# A helical minibinder against the putative peroxiredoxin Bcp

Target, the bacterial putative peroxiredoxin Bcp: MNKIKAGDKAPIFNAKNQDNKDISLYSFGNKTIILYFYPKDMTKGCTIENKEFSELIKEFDILDAVIIGISPDSIESHKKFITKENLKQMLISDSTKEIANSYGVWVEKSMYGRKYMGILRSTFIIKDGIIKEAFYNVKSSGHAEKILNMLKNF

Starting binder: DPEARARFLAFVGKFPMAALGSMSEDEQAAAFRGQLRKVRERFPQFAQQYLAALKELDFNVYDEVMAGQ

In silico complex, binder last:
Amino acid sequence: MNKIKAGDKAPIFNAKNQDNKDISLYSFGNKTIILYFYPKDMTKGCTIENKEFSELIKEFDILDAVIIGISPDSIESHKKFITKENLKQMLISDSTKEIANSYGVWVEKSMYGRKYMGILRSTFIIKDGIIKEAFYNVKSSGHAEKILNMLKNF
Amino acid sequence: DPEARARFLAFVGKFPMAALGSMSEDEQAAAFRGQLRKVRERFPQFAQQYLAALKELDFNVYDEVMAGQ
Repeated sequence: MNKIKAGDKAPIFNAKNQDNKDISLYSFGNKTIILYFYPKDMTKGCTIENKEFSELIKEFDILDAVIIGISPDSIESHKKFITKENLKQMLISDSTKEIANSYGVWVEKSMYGRKYMGILRSTFIIKDGIIKEAFYNVKSSGHAEKILNMLKNF
Repeated sequence: DPEARARFLAFVGKFPMAALGSMSEDEQAAAFRGQLRKVRERFPQFAQQYLAALKELDFNVYDEVMAGQ
């Protein structure tokens, strides 16, 4: 199984956001989509990542980019998370993990022969339905700024 | 020492990895922090190897474990 890479067609997705609205890959016209997968709302690393993206949202908007966070959490969890942390970006719910699986980021992790499944923290830059860049196993802190700087140099 | 290594592998092999899939990163870090303490106490010669394996497993969980040291 090959990892998604620059030049590949972005897997199509449909999901509900925190306001129970249907969101798809094509909901944003010609805007660049920054789709980032994270494991779980209201946890330390995920809160850092989500807040850092939120803090830079105006910078992304200037570059005509929309920020979309995705996790297996419910719509209700996303709404609570946004309210608690005053997040400005959209969060979509992937409770079945079908979207994470289609992007290749619902993965098996193992240590000393023991295994479990988990969401691989990752980010995809998508424009016109095409993957422009894919980042796997990303660090929660500092990541949003790295993505912003990448966009500035396109 | 092959016997020490065998005891170490048996010890870490009992760690309930399957339960991690239902835990948050914070909860996973807490579980690994407890295991790391035991490894350092009982198998100090393998502690660095254990940390390297944790970093390979999940870099973000590793960072959280190390932040609590």

The target site includes a hairpin-like stretch from K109 to M117, which presents M111, Y112, R114 and Y116. A loop and helix contribute P39 to C46, and other loops supply R121 and N137 to S140. All structures and binding effects here come from computation, not experiment.

Each mutant is made from, and compared with, the template: the best design so far, initially the starting binder. Mutations are always in the binder.

## The K44 edge and the hairpin

The first mutant combines D26R and E64R. In the template, D26 lies against target T43 and K44 and hydrogen-bonds to the K44 backbone, while E64 forms a salt bridge with K44. The mutant ranks far worse and has no reliable binding pose. Replacing acids with arginines beside a lysine probably turns attraction into repulsion.

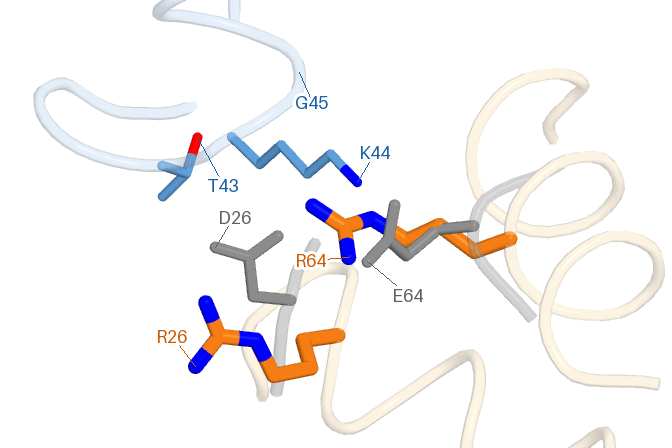
D26R and E64R near target T43, K44 and G45, with old side chains gray, new ones orange and target residues blue. Each close-up shows one of several predicted models, with close polar atoms joined by dashes; the text follows the consensus of the predictions, so the two can differ.

F32K and L54F alter residues beside target M111, which F32 contacts and L54 only grazes. The pair is computed to be highly unfavorable, and its placement is uncertain. A charge in this nonpolar patch or crowding by the new ring could be responsible.

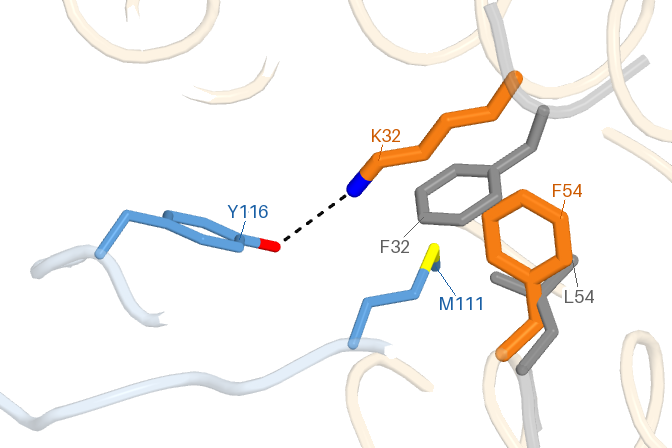
F32K and L54F with target M111 and Y116.

L20F and D58M replace a leucine resting on target Y116 and an aspartate paired with target K109. Together they are expected to reduce affinity sharply, and no dependable complex emerges. Methionine cannot keep the salt bridge, though the bulkier residue 20 may also matter.

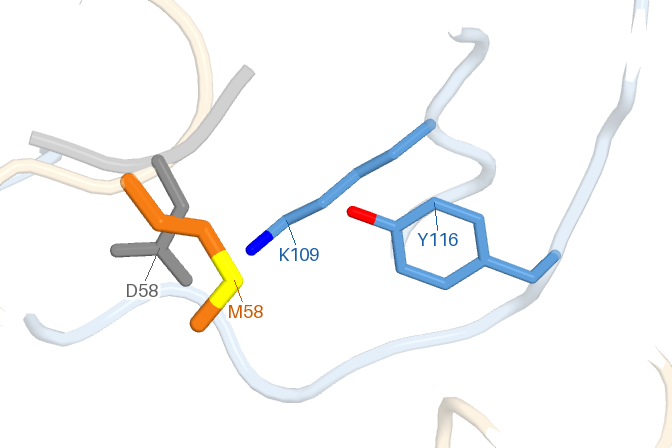
D58M with target K109 and Y116.

L57W changes only the helix 4 leucine nestled among target K109, S110, M111 and Y116. It ranks worse, without a trustworthy pose. The space probably suits a nonpolar side chain smaller than tryptophan.

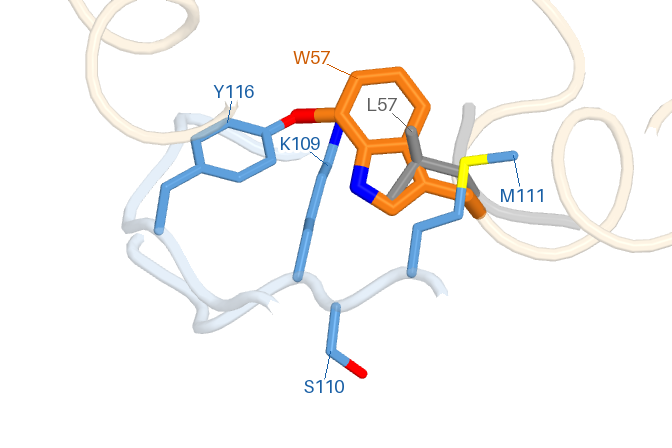
L57W with target K109, S110, M111 and Y116.

## The flanking loops and the hairpin surface

L54S and F59I change the leucine grazing target M111 and the phenylalanine against target K139. The combination is computed to be unfavorable. S54 still skims M111, and I59 keeps K139 while adding packing and a backbone hydrogen bond with target N137. Binder D26 loses its hydrogen bond to the target K44 backbone, which may outweigh that gain.

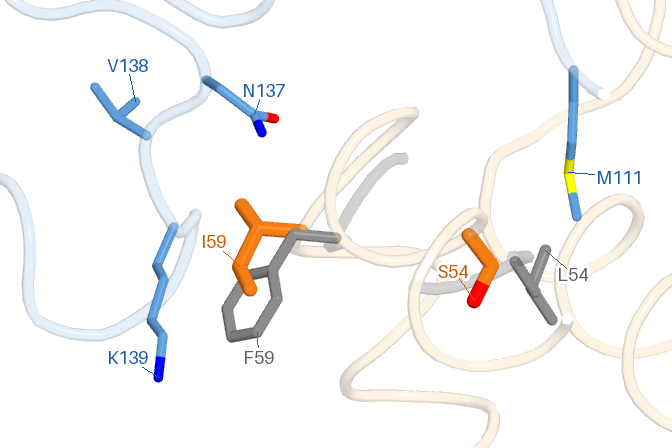
L54S and F59I with target M111, N137, V138 and K139.

F8V and E25H remove a ring that meets target Y112 and an acid that pairs with target R121. This mutant ranks far worse and cannot be placed with confidence. Less aromatic packing, the loss of the negative charge, or both could explain it.

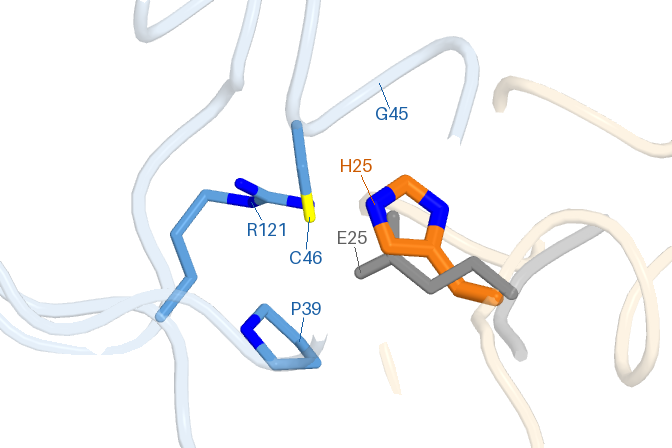
E25H with target P39, G45, C46 and R121.

M17F replaces the helix 2 methionine lying across target M111, R114 and Y116. It is expected to enhance affinity and becomes the template. F17 keeps the same partners, and its flat, rigid ring may fit them better. Elsewhere, binder S24 gains a hydrogen bond to target T43 and binder E27 a salt bridge to target K40, while binder N60 loses its bond to the target S140 backbone.

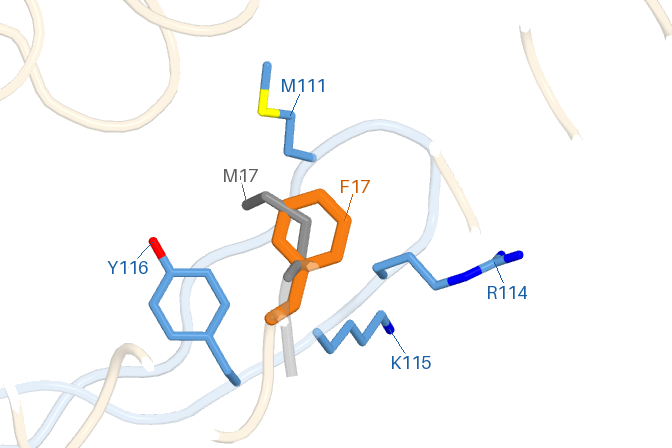
M17F with target M111, R114, K115 and Y116.

D26S and F32V shrink the aspartate bonded to the target K44 backbone and the ring against target M111. The result is computed to be strongly unfavorable, with no credible pose. Shorter side chains may fail to reach at either location.

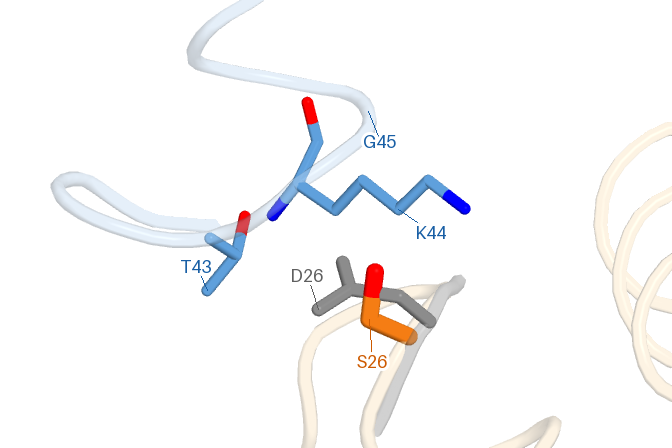
D26S with target T43, K44 and G45.

Q49E and F59V change residues that only brush target Y112 and K139, respectively, in this template. The mutant ranks better, and both mutations are carried forward. E49 touches and hydrogen-bonds to Y112, plausibly through the tyrosine hydroxyl, while V59 settles against target N137 and K139. Binder N60 gains hydrogen bonds to target S140, although F17 loses target Y116 and S24 loses target T43. Neither mutation can be credited alone.

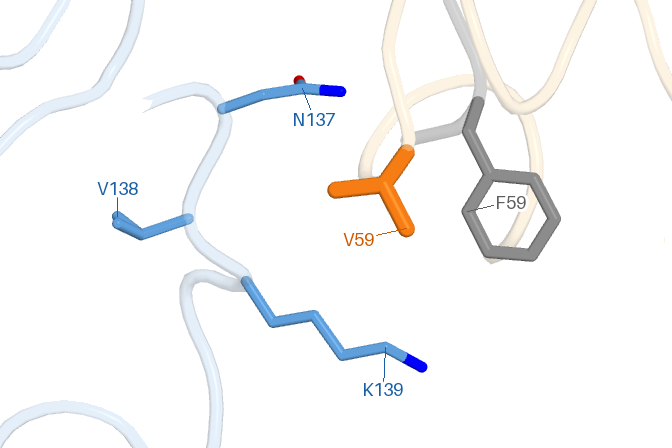
F59V with target N137, V138 and K139.

## Around K109 and R114

G13Y and D58Y replace a glycine whose backbone hydrogen-bonds to target R114 and the aspartate paired with target K109. A large reduction in affinity is expected. Y13 keeps the backbone bond and packs against target Y112 and R114, while Y58 meets target K109 and Y116. The added packing may not repay the lost salt bridge, or the rings may fit poorly.

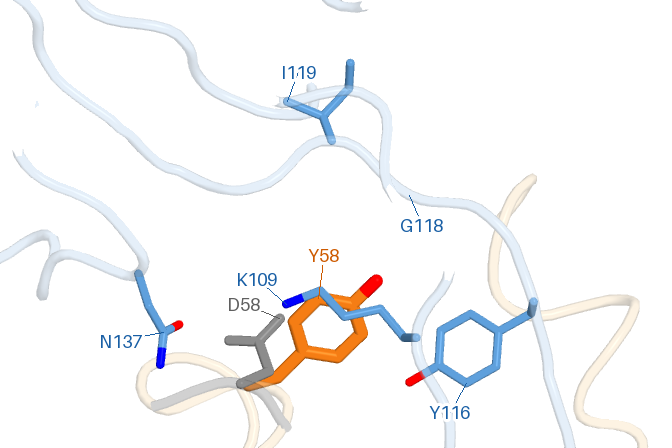
D58Y with target K109, Y116, G118, I119 and N137.

Q28K and L57K put lysines in place of a glutamine skimming target Y116 and the leucine among target K109, S110, M111 and Y116. The mutant ranks far worse. The binder shifts: K28 grazes target M117 and G118, K57 retains only S110, and binder E25 loses its salt bridge to target R121. As with L57W, a poor substitute for leucine is a likely contributor, here a charged one.

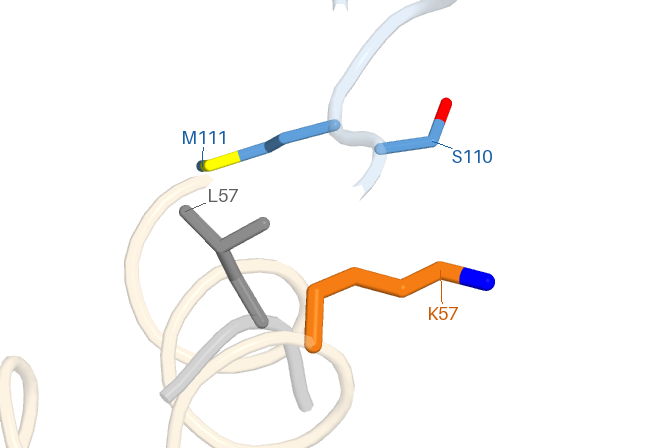
L57K with target S110 and M111, with the old binder superimposed on the new pose.

F8I and F17E remove the rings against target Y112 and against target M111 and R114, respectively. The pair is computed to be very unfavorable. I8 still reaches Y112, but E17 leaves M111 and touches target R114 and K115 without a salt bridge. Binder E49 also loses its hydrogen bond to Y112. Lost nonpolar cover over the hairpin probably contributes.

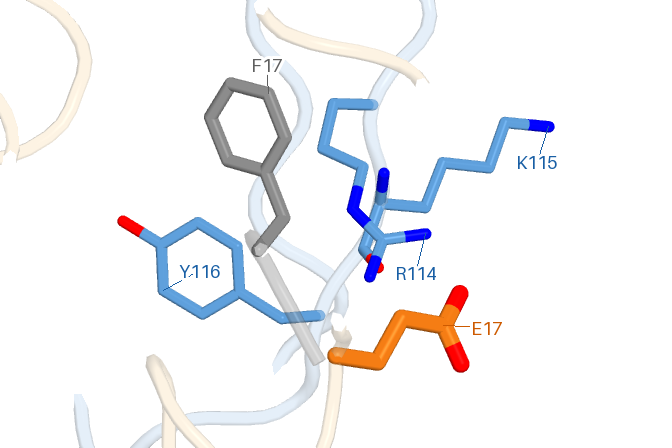
F17E with target R114, K115 and Y116, with the old binder superimposed on the new pose.

## K44 and the N137–S140 loop

K55R and E64D keep both charges, at a lysine just brushing target N137 and a glutamate that packs and pairs with target K44. They are expected to enhance affinity, and this mutant becomes the template. R55 remains marginal, and D64 keeps only the salt bridge. Binder S24, E25 and D26 gain contacts with target K40, P39 and T43, respectively, while V59 loses N137. The shorter acid may let this edge sit closer, but its effect is not isolated.

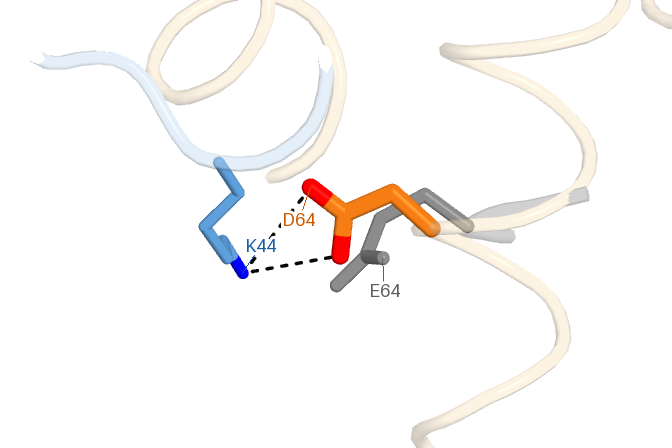
E64D with target K44.

V59H replaces the helix 5 valine resting against target K139. It ranks worse. H59 contacts target N137 and gives up K139, suggesting that a polar ring suits this spot less well than a compact nonpolar group.

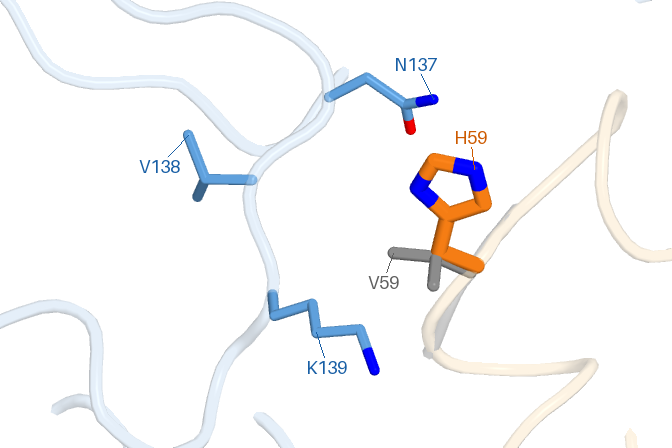
V59H with target N137, V138 and K139.

N60S and D63M change an asparagine that touches target R121 and K139 and hydrogen-bonds to V138 and S140, and an aspartate paired with K139. The ranking is essentially unchanged, so the template stays. S60 keeps the bonds to the V138 and S140 backbones and adds one to R121, while M63 has no lasting target contact. New backbone hydrogen bonds from binder R55, E56 and V59 to target N137 may offset the lost salt bridge.

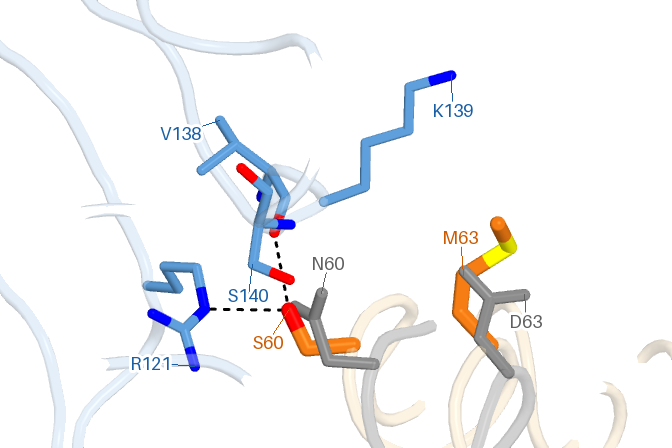
N60S and D63M with target R121, V138, K139 and S140.

## M111 and Y112

F8L and L54A trim the ring against target Y112 and the leucine grazing target M111. The mutant is expected to reduce affinity greatly. Both contacts persist, so they explain little, though binder S24, E25 and D26 lose their packing with target K40, P39 and T43. Smaller side chains might loosen the binder's own core.

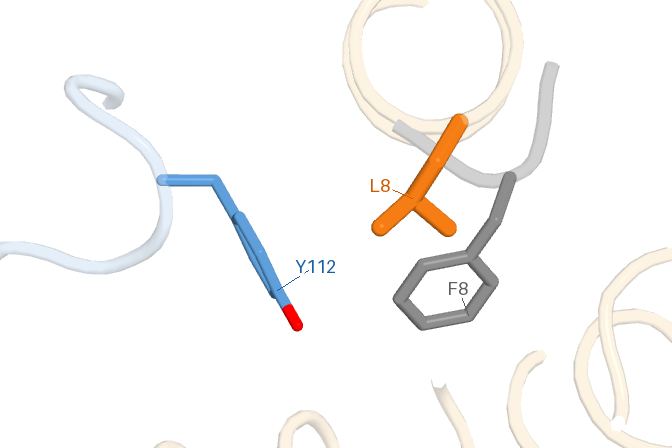
F8L with target Y112.

Y50K and A53G alter helix 4 residues that both rest against target M111 and Y112. The pair ranks far worse. K50 keeps both partners, but G53 loses Y112 and only skims M111, and binder L57 loses target S110. Lysine probably covers this patch less well than a ring, and glycine may weaken the helix.

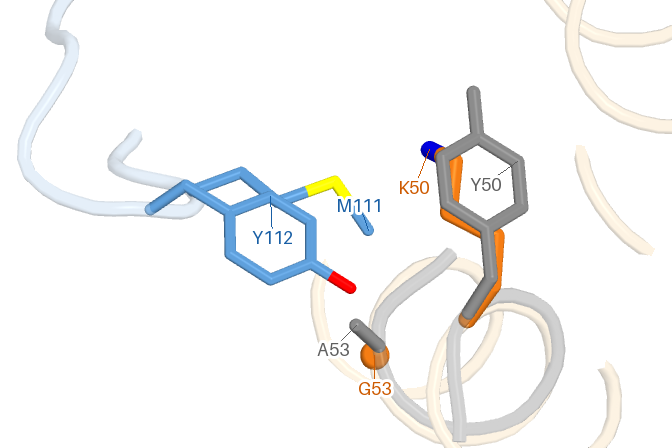
Y50K and A53G with target M111 and Y112.

## What the target wants from a binder

The best design carries M17F, Q49E, K55R, F59V and E64D. It ranks far better than the start, and its interface is predicted with confidence.

Final binder: DPEARARFLAFVGKFPFAALGSMSEDEQAAAFRGQLRKVRERFPQFAQEYLAALRELDVNVYDDVMAGQ

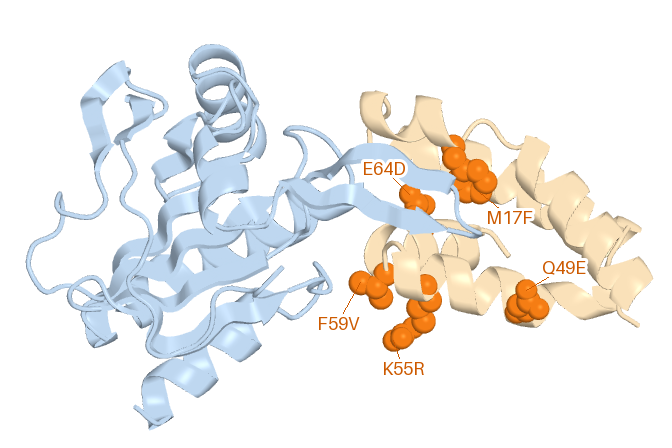
The whole final complex, with the target pale blue, the binder pale orange and side chains that differ from the start as orange spheres.

The predictions favor a largely nonpolar cradle for target M111, Y112 and Y116. The binder builds it from aromatic F8, F17, F32 and Y50 and aliphatic L9, V12, L20, A53 and L57, with E49 hydrogen-bonding to Y112. Single mutations support phenylalanine over methionine at 17, leucine over tryptophan at 57, and valine over histidine at 59, beside target K139.

Around the cradle, the predictions favor acids facing the target's basic residues: binder E25 at R121, D26 and D64 at K44, and D58 at K109. Binder position 60 appears to need a small polar side chain that bonds to the target V138 and S140 backbones. The salt bridge from binder D63 to target K139 seems replaceable, at least alongside N60S.

The predictions argue against positive charge facing target K44, charged side chains within the cradle, removing the acid at binder position 58, and shrinking binder F8 or L54. These cautions come from paired mutations, so the share of each position remains uncertain.